Mutating a minibinder against 4a-hydroxytetrahydrobiopterin dehydratase

The target is 4a-hydroxytetrahydrobiopterin dehydratase from Mesonia.

Target sequence: MSKLSETEINKRLEKLEGWQFEQNSIQTKFEFENFKETFSIMTRIAFEAEAQQHHPEWTNVFNTLSISLSTHDAGGVTEKDFKMAETIEKLIQTS

Starting binder sequence: GVREDIAEAIRRIREELERLDSESARKPFRRLLEAAEDLERARTREEYREIKKKLKYIGYMYRGLSPELGRLVKVLFRAAEELLARQ

Backbone model:
Amino acid sequence: MSKLSETEINKRLEKLEGWQFEQNSIQTKFEFENFKETFSIMTRIAFEAEAQQHHPEWTNVFNTLSISLSTHDAGGVTEKDFKMAETIEKLIQTS
Amino acid sequence: GVREDIAEAIRRIREELERLDSESARKPFRRLLEAAEDLERARTREEYREIKKKLKYIGYMYRGLSPELGRLVKVLFRAAEELLARQ
Repeated sequence: MSKLSETEINKRLEKLEGWQFEQNSIQTKFEFENFKETFSIMTRIAFEAEAQQHHPEWTNVFNTLSISLSTHDAGGVTEKDFKMAETIEKLIQTS
Repeated sequence: GVREDIAEAIRRIREELERLDSESARKPFRRLLEAAEDLERARTREEYREIKKKLKYIGYMYRGLSPELGRLVKVLFRAAEELLARQ
């Protein structure tokens, strides 16, 4: 599994509106309606993270969720990170 | 009624696009305008469901950046729900 170049990362991010490449990771932030909704979405993401064996670094404060994705073993962002980001987007868009 | 609410929301979005002068500020409103115009043209239950999903997502992604965008998303989402409920 190889680290993606910044050029490839930026190209992939054109299709993930609201995500940014920063601090050697891809990152986003969502603001939901309330804590219950936020926690419910986090729970669904957690099940997918286990299925993919790839877990986000994230912070939840009330109705906000900040997510950071990178691959430690590769020293950067990989296809695993984009697969997880796309999964997260699908979960949120279908909620 | 609901069609007038959609038309007014579109006018407000266009006013914001004319007032804003940075790409980062305009981008969320352009996304919202596209969804609002889709809603104005939509006629089927499936179209209304898809537009509701898009509006919800736009709100989650961008309402923390702009209270006006958040308010307009809610107006359009409610309009979509009303149209879906009619058919």

All structures and binding effects described here are computed predictions, not experimental measurements.

The first trial gives the binder serine in place of Met61, isoleucine in place of Arg63 and methionine in place of Gly64. In silico, it greatly underperforms the starting design, which remains the baseline until a variant does better. Met61 rests against the target's Gly18 and Phe30, while Arg63 hydrogen-bonds to the target backbone at Glu31 and Phe32 and forms a salt bridge with Glu33. The variant cannot be placed reliably, so its contacts are unknown, but serine has little reach and isoleucine has no charge.

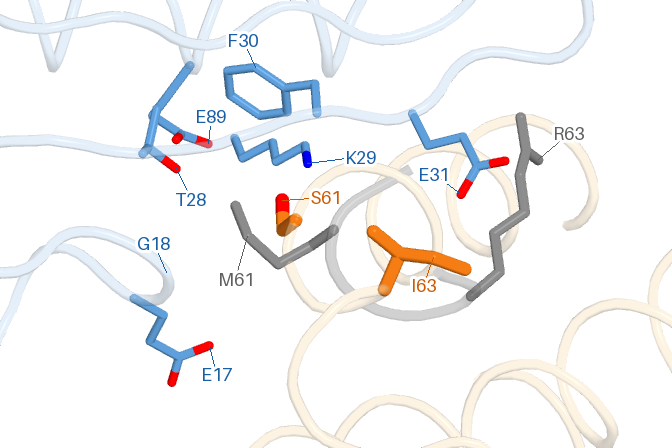
Serine at binder position 61 and isoleucine at 63, with old side chains in gray, new ones in orange and target residues, including Gly18, Phe30 and Glu31, in blue. These views use one predicted model apiece and draw its polar contacts as dashes; the description keeps to bonds found in a majority of the models.

The second trial puts tyrosine in place of both Arg31 and Lys74. The predicted effect is strongly negative. Lys74 only grazes the target's Glu33, whereas Arg31 forms a salt bridge with its Glu17, a pairing that neutral tyrosine cannot reproduce.

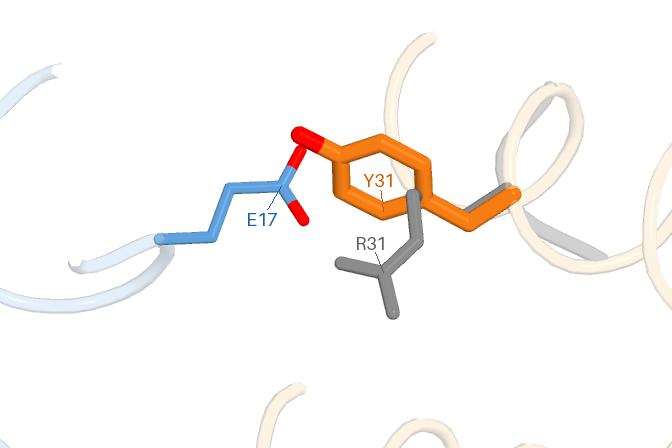
Tyrosine in place of Arg31, overlaid on the baseline pose beside target Glu17.

With phenylalanine in place of Lys53 and histidine in place of Tyr60, the third variant is expected to be a much weaker binder. Lys53 scarcely reaches the target, but Tyr60 lies against target Phe32, Glu37 and Ile92, hydrogen-bonds to Glu37, and pairs its backbone with that of Glu31. No dependable arrangement emerges to show which mutation does the harm.

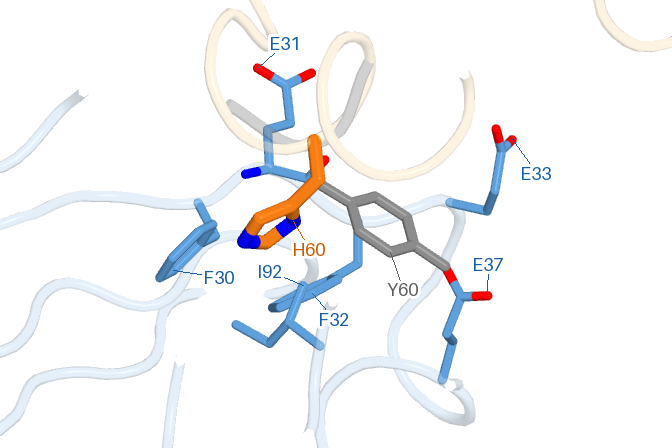
Histidine in place of Tyr60, overlaid on the baseline pose near target Phe32, Glu37 and Ile92.

The fourth trial uses tryptophan in place of Tyr57, phenylalanine in place of Tyr60 and tryptophan in place of Arg63. It underperforms badly in silico. Tyr57 hydrogen-bonds to the target's Glu89 and leans on Ile92 and Gln93 in the same helix. Trading hydroxyls and a positive charge for more hydrophobic rings may suit this acidic surface poorly.

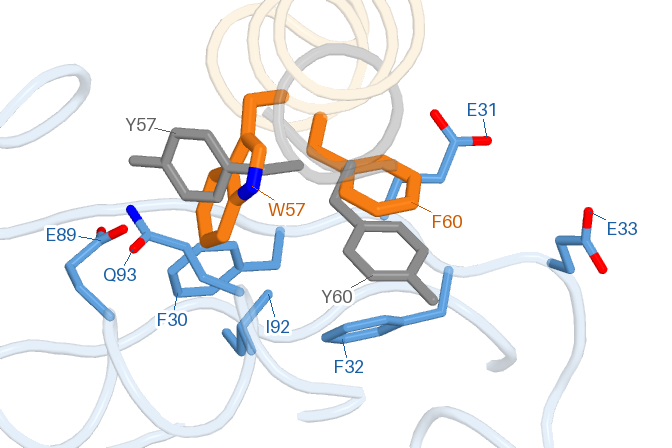
Phenylalanine at binder position 60 and tryptophan at 57, with target Phe32, Glu89, Ile92 and Gln93.

For arginine in place of Lys56 and aspartate in place of Tyr62, the fifth trial, the predicted effect is negative. Lys56 hydrogen-bonds to the backbone of target Ser95, and Tyr62 brushes target Glu17 and Gly18. Arginine preserves the charge, so repulsion between the new aspartate and Glu17 is a plausible cause, though the variant's placement is uncertain.

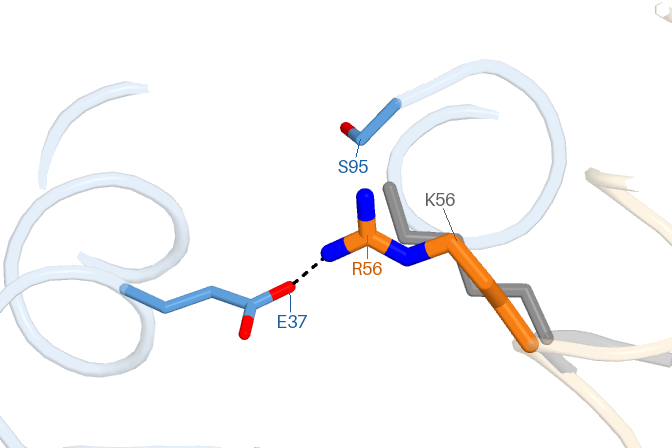
Arginine in place of Lys56, with target Glu37 and Ser95.

The sixth trial, aspartate in place of Tyr60 and lysine in place of Arg63, is expected to give a far weaker binder. Aspartate would bring a negative charge to where tyrosine meets the target's Glu37. Lysine stays positive but may not replace the hydrogen bonds that arginine's branched tip offers the target backbone.

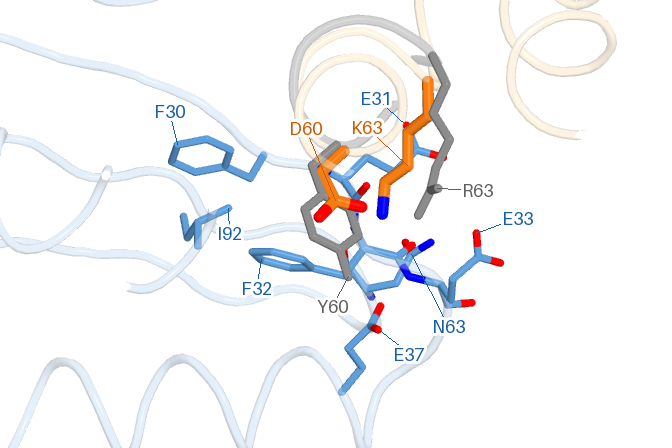
Aspartate at binder position 60 and lysine at 63, overlaid on the baseline pose near target Glu31, Glu33 and Glu37.

The seventh trial combines aspartate in place of Lys27, glutamine in place of Tyr62 and histidine in place of Arg63. Its predicted effect is sharply negative. Lys27 touches the target's Glu17 and Arg63 pairs with its Glu33, so the mutations probably spoil charge matching at both sites.

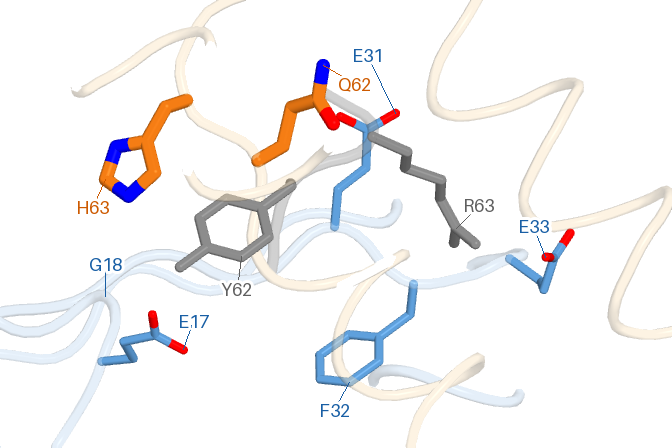
Histidine at binder position 63 and glutamine at 62, overlaid on the baseline pose near target Glu17, Glu31 and Glu33.

In the eighth trial, the binder carries glutamate in place of Lys27, lysine in place of Arg31 and isoleucine in place of Tyr62, and it underperforms by a wide margin in silico. All three original residues lie near the target's Glu17. The added acid may repel it, and the shorter lysine may not sustain the salt bridge made by Arg31.

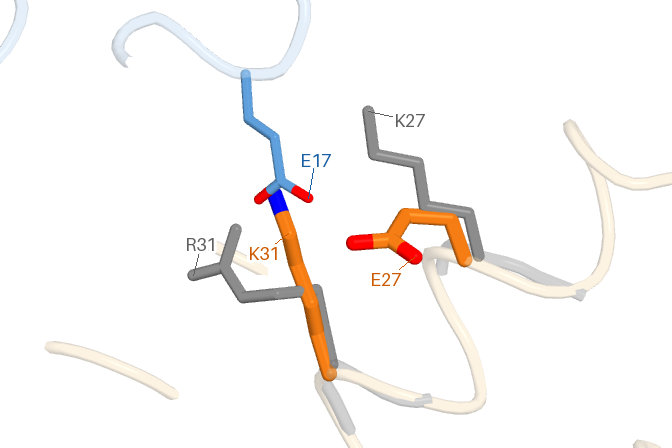
Lysine at binder position 31 and glutamate at 27, overlaid on the baseline pose beside target Glu17.

The ninth trial tests alanine in place of Lys27, glutamine in place of Met61 and aspartate in place of Arg63. A much weaker binder is expected. Charge reversal at position 63 would turn attraction to the target's Glu33 into repulsion, and glutamine may cover its Phe30 less well than methionine does.

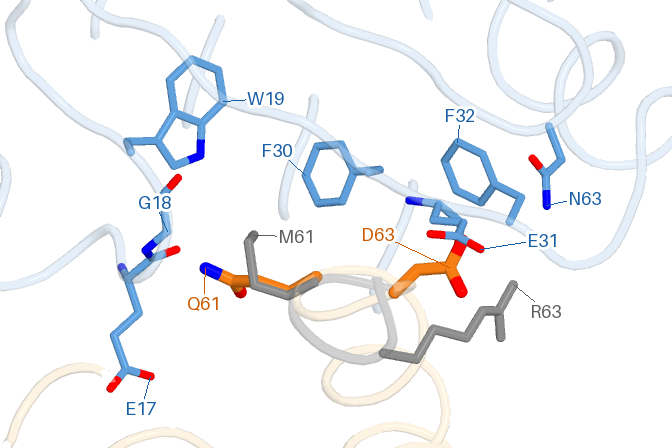
Glutamine at binder position 61 and aspartate at 63, overlaid on the baseline pose near target Gly18, Phe30 and Glu31.

Asparagine in place of Met61 and aspartate in place of Tyr62 make up the tenth trial, with a large negative predicted effect. Short, polar asparagine probably gives up methionine's contact with target Gly18 and Phe30, while aspartate again brings an acid near Glu17.

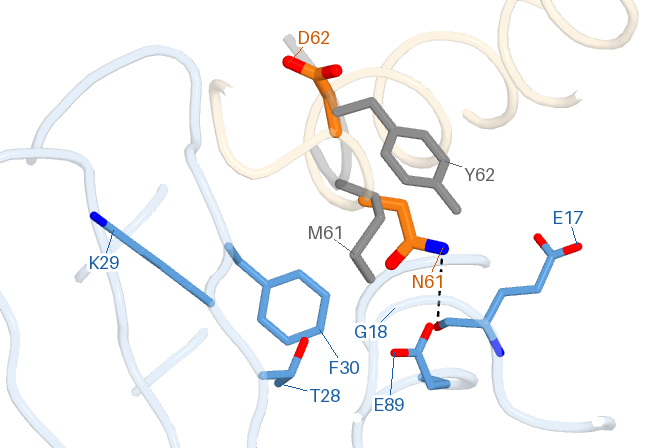
Asparagine at binder position 61 and aspartate at 62, with target Glu17, Gly18 and Phe30.

The eleventh trial has methionine in place of Tyr60, leucine in place of Arg63 and arginine in place of Lys74. It underperforms heavily in silico. Leucine's side chain can neither bond to the target backbone nor pair with Glu33, although without a trustworthy model of the complex the other mutations cannot be cleared.

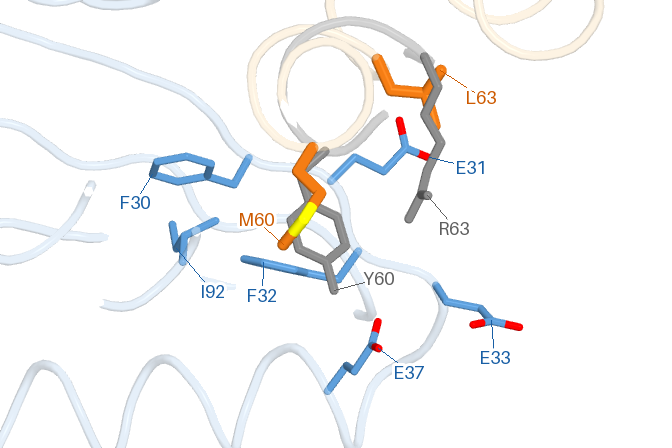
Methionine at binder position 60 and leucine at 63, with target Glu31, Phe32, Glu33 and Glu37.

The twelfth trial introduces asparagine in place of Gly59, aspartate in place of Met61 and lysine in place of Arg63. The predicted effect is strongly negative. Gly59 has only glancing contact with target Glu31, so likelier causes are a short acid facing the ring of target Phe30 and the loss of arginine's bonding geometry.

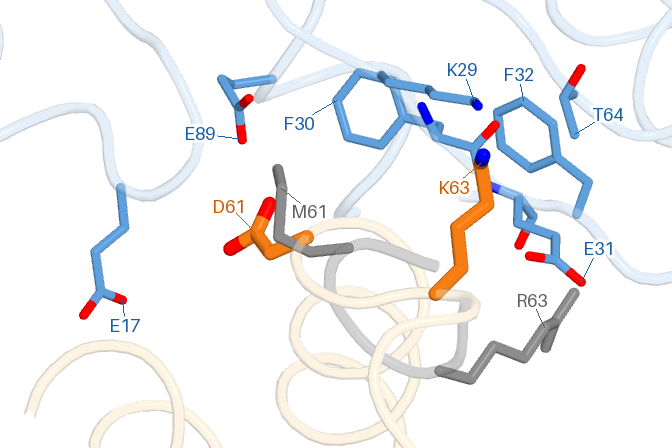
Aspartate at binder position 61 and lysine at 63, overlaid on the baseline pose near target Phe30, Glu31 and Glu89.

With histidine in place of Arg31 and serine in place of both Lys56 and Tyr57, the thirteenth variant is expected to be a far weaker binder. The original side chains reach the target's Glu17, Ser95 and Glu89, respectively, and the smaller replacements probably fall short. The starting design is still the baseline.

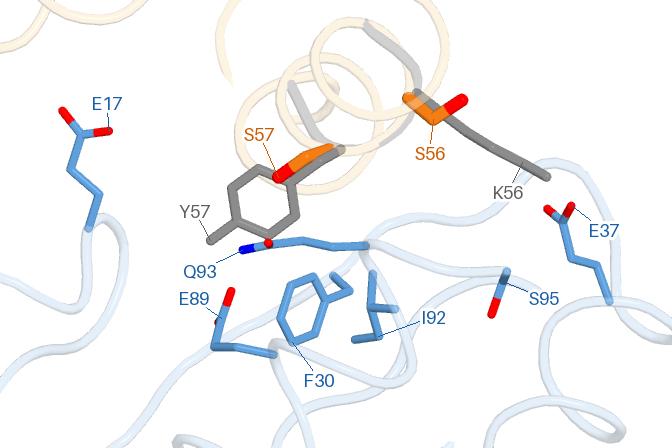
Serine at binder positions 56 and 57, overlaid on the baseline pose near target Glu89, Ile92, Gln93 and Ser95.

The fourteenth trial puts alanine in place of both Ile51 and Tyr60. It greatly outperforms the baseline in silico, and both mutations are carried forward. Ala60 keeps the backbone hydrogen bond to target Glu31 and nestles against Phe30 and Phe32, giving up tyrosine's contacts with Glu37 and Ile92. The binder's Lys56 takes over those partners, forming a salt bridge with Glu37, and its Lys53 settles against target Gln93. Meanwhile, Lys27 loses contact with target Glu17, and Tyr57 loses its hydrogen bond to target Glu89. A small residue may let the binder's third helix sit more snugly against the target's strand. Position 51 has no consistent target contact before or after, but an indirect contribution cannot be excluded.

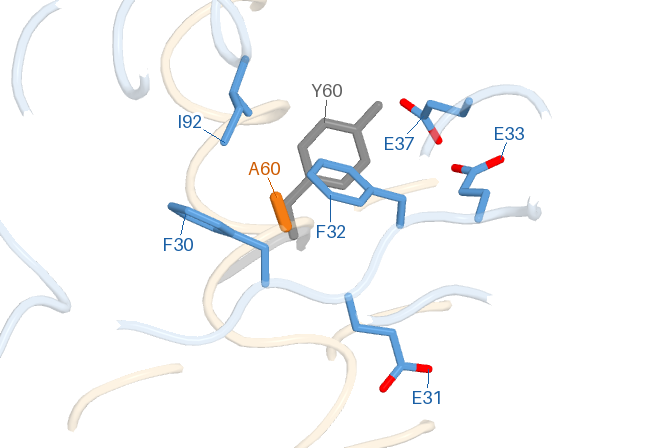
Alanine in place of Tyr60, with target Phe30, Glu31, Phe32, Glu37 and Ile92.

The fifteenth trial adds leucine in place of Lys53, phenylalanine in place of Tyr57 and glutamate in place of Arg63. The predicted effect is strongly negative, and all three are dropped. In the new baseline, Tyr57 hydrogen-bonds to the target's Trp19 and Glu17 backbone, and phenylalanine lacks the hydroxyl for this. Glutamate would face target Glu33 with a like charge, and leucine may disturb the contact with Gln93. These remain inferences, since the variant finds no convincing position on the target.

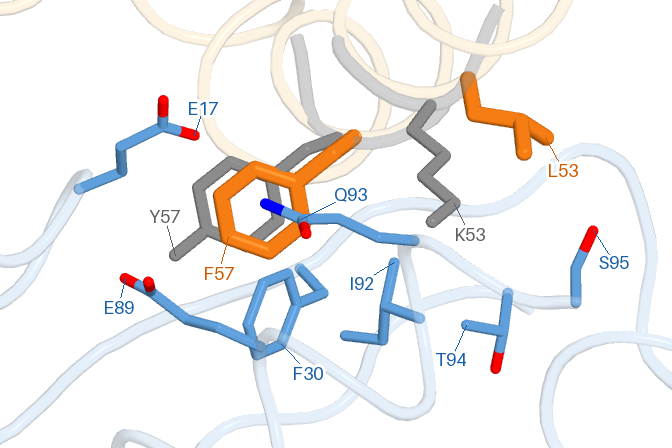
Phenylalanine at binder position 57 and leucine at 53, with target Glu17, Phe30, Glu89 and Gln93.

The sixteenth trial uses arginine in place of both Met61 and Phe77, with lysine in place of Leu84. It outperforms the baseline in silico, and all three mutations are kept. Like methionine, Arg61 lies against target Gly18 and Phe30, but it also hydrogen-bonds to Thr28 and the Gly18 backbone and forms a salt bridge with Glu89. Arg77, on the binder's fourth helix, pairs with target Glu33 and Glu37, where phenylalanine had no lasting contact. Position 84 stays out of the interface. Elsewhere, Lys27 gains a salt bridge to target Glu17 and Lys56 trades its bridge to target Glu37 for a bond to the Ser95 backbone, while Arg31 and Lys53 lose some packing. The new arginines plausibly explain the gain, though neither is tested alone.

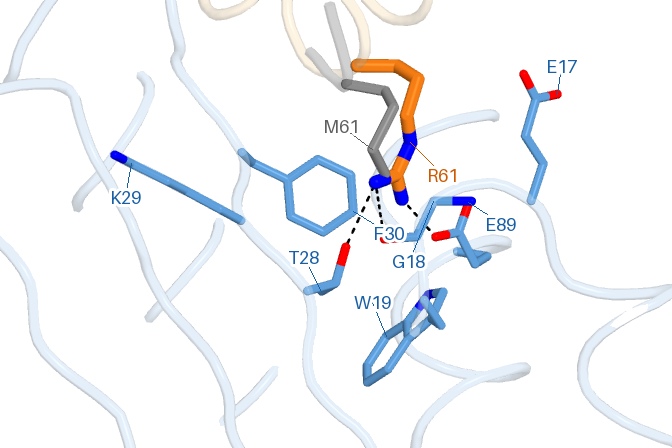
Arginine in place of Met61, with target Gly18, Thr28, Phe30 and Glu89.

This design, carrying Ala51, Ala60, Arg61, Arg77 and Lys84, is the best overall. Its interface is modelled with confidence, and it is expected to be a much stronger binder than the starting design.

Final binder sequence: GVREDIAEAIRRIREELERLDSESARKPFRRLLEAAEDLERARTREEYREAKKKLKYIGARYRGLSPELGRLVKVLRRAAEELKARQ

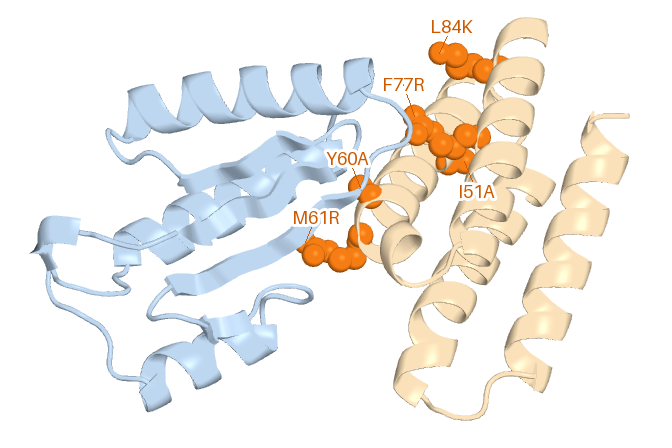
The final complex, with the target in pale blue, the binder in pale orange and side chains that differ from the start as orange spheres.

The predictions favor a binder that fits closely against the target's Phe30 and Phe32 and meets the surrounding glutamates with long, positive side chains. The binder's third helix carries most of the interface. It does best with a small residue at 60, whose backbone bonds to target Glu31; arginine at 61, long enough to cover target Phe30 and reach Glu89; and arginine at 63, beside target Glu31 and Glu33. Tyr57 lies along the target's Glu89, Ile92 and Gln93, and Lys56 reaches its Ser95. On the flanks, Lys27, Arg31 and Tyr62 engage target Glu17, while Arg77 engages target Glu33 and Glu37.

The predictions disfavor acidic residues on this face of the binder, shorter polar residues at 61, and replacement of Arg63, which appears only in variants that fare much worse. Because every trial changes several residues, these preferences are patterns across combinations rather than isolated effects.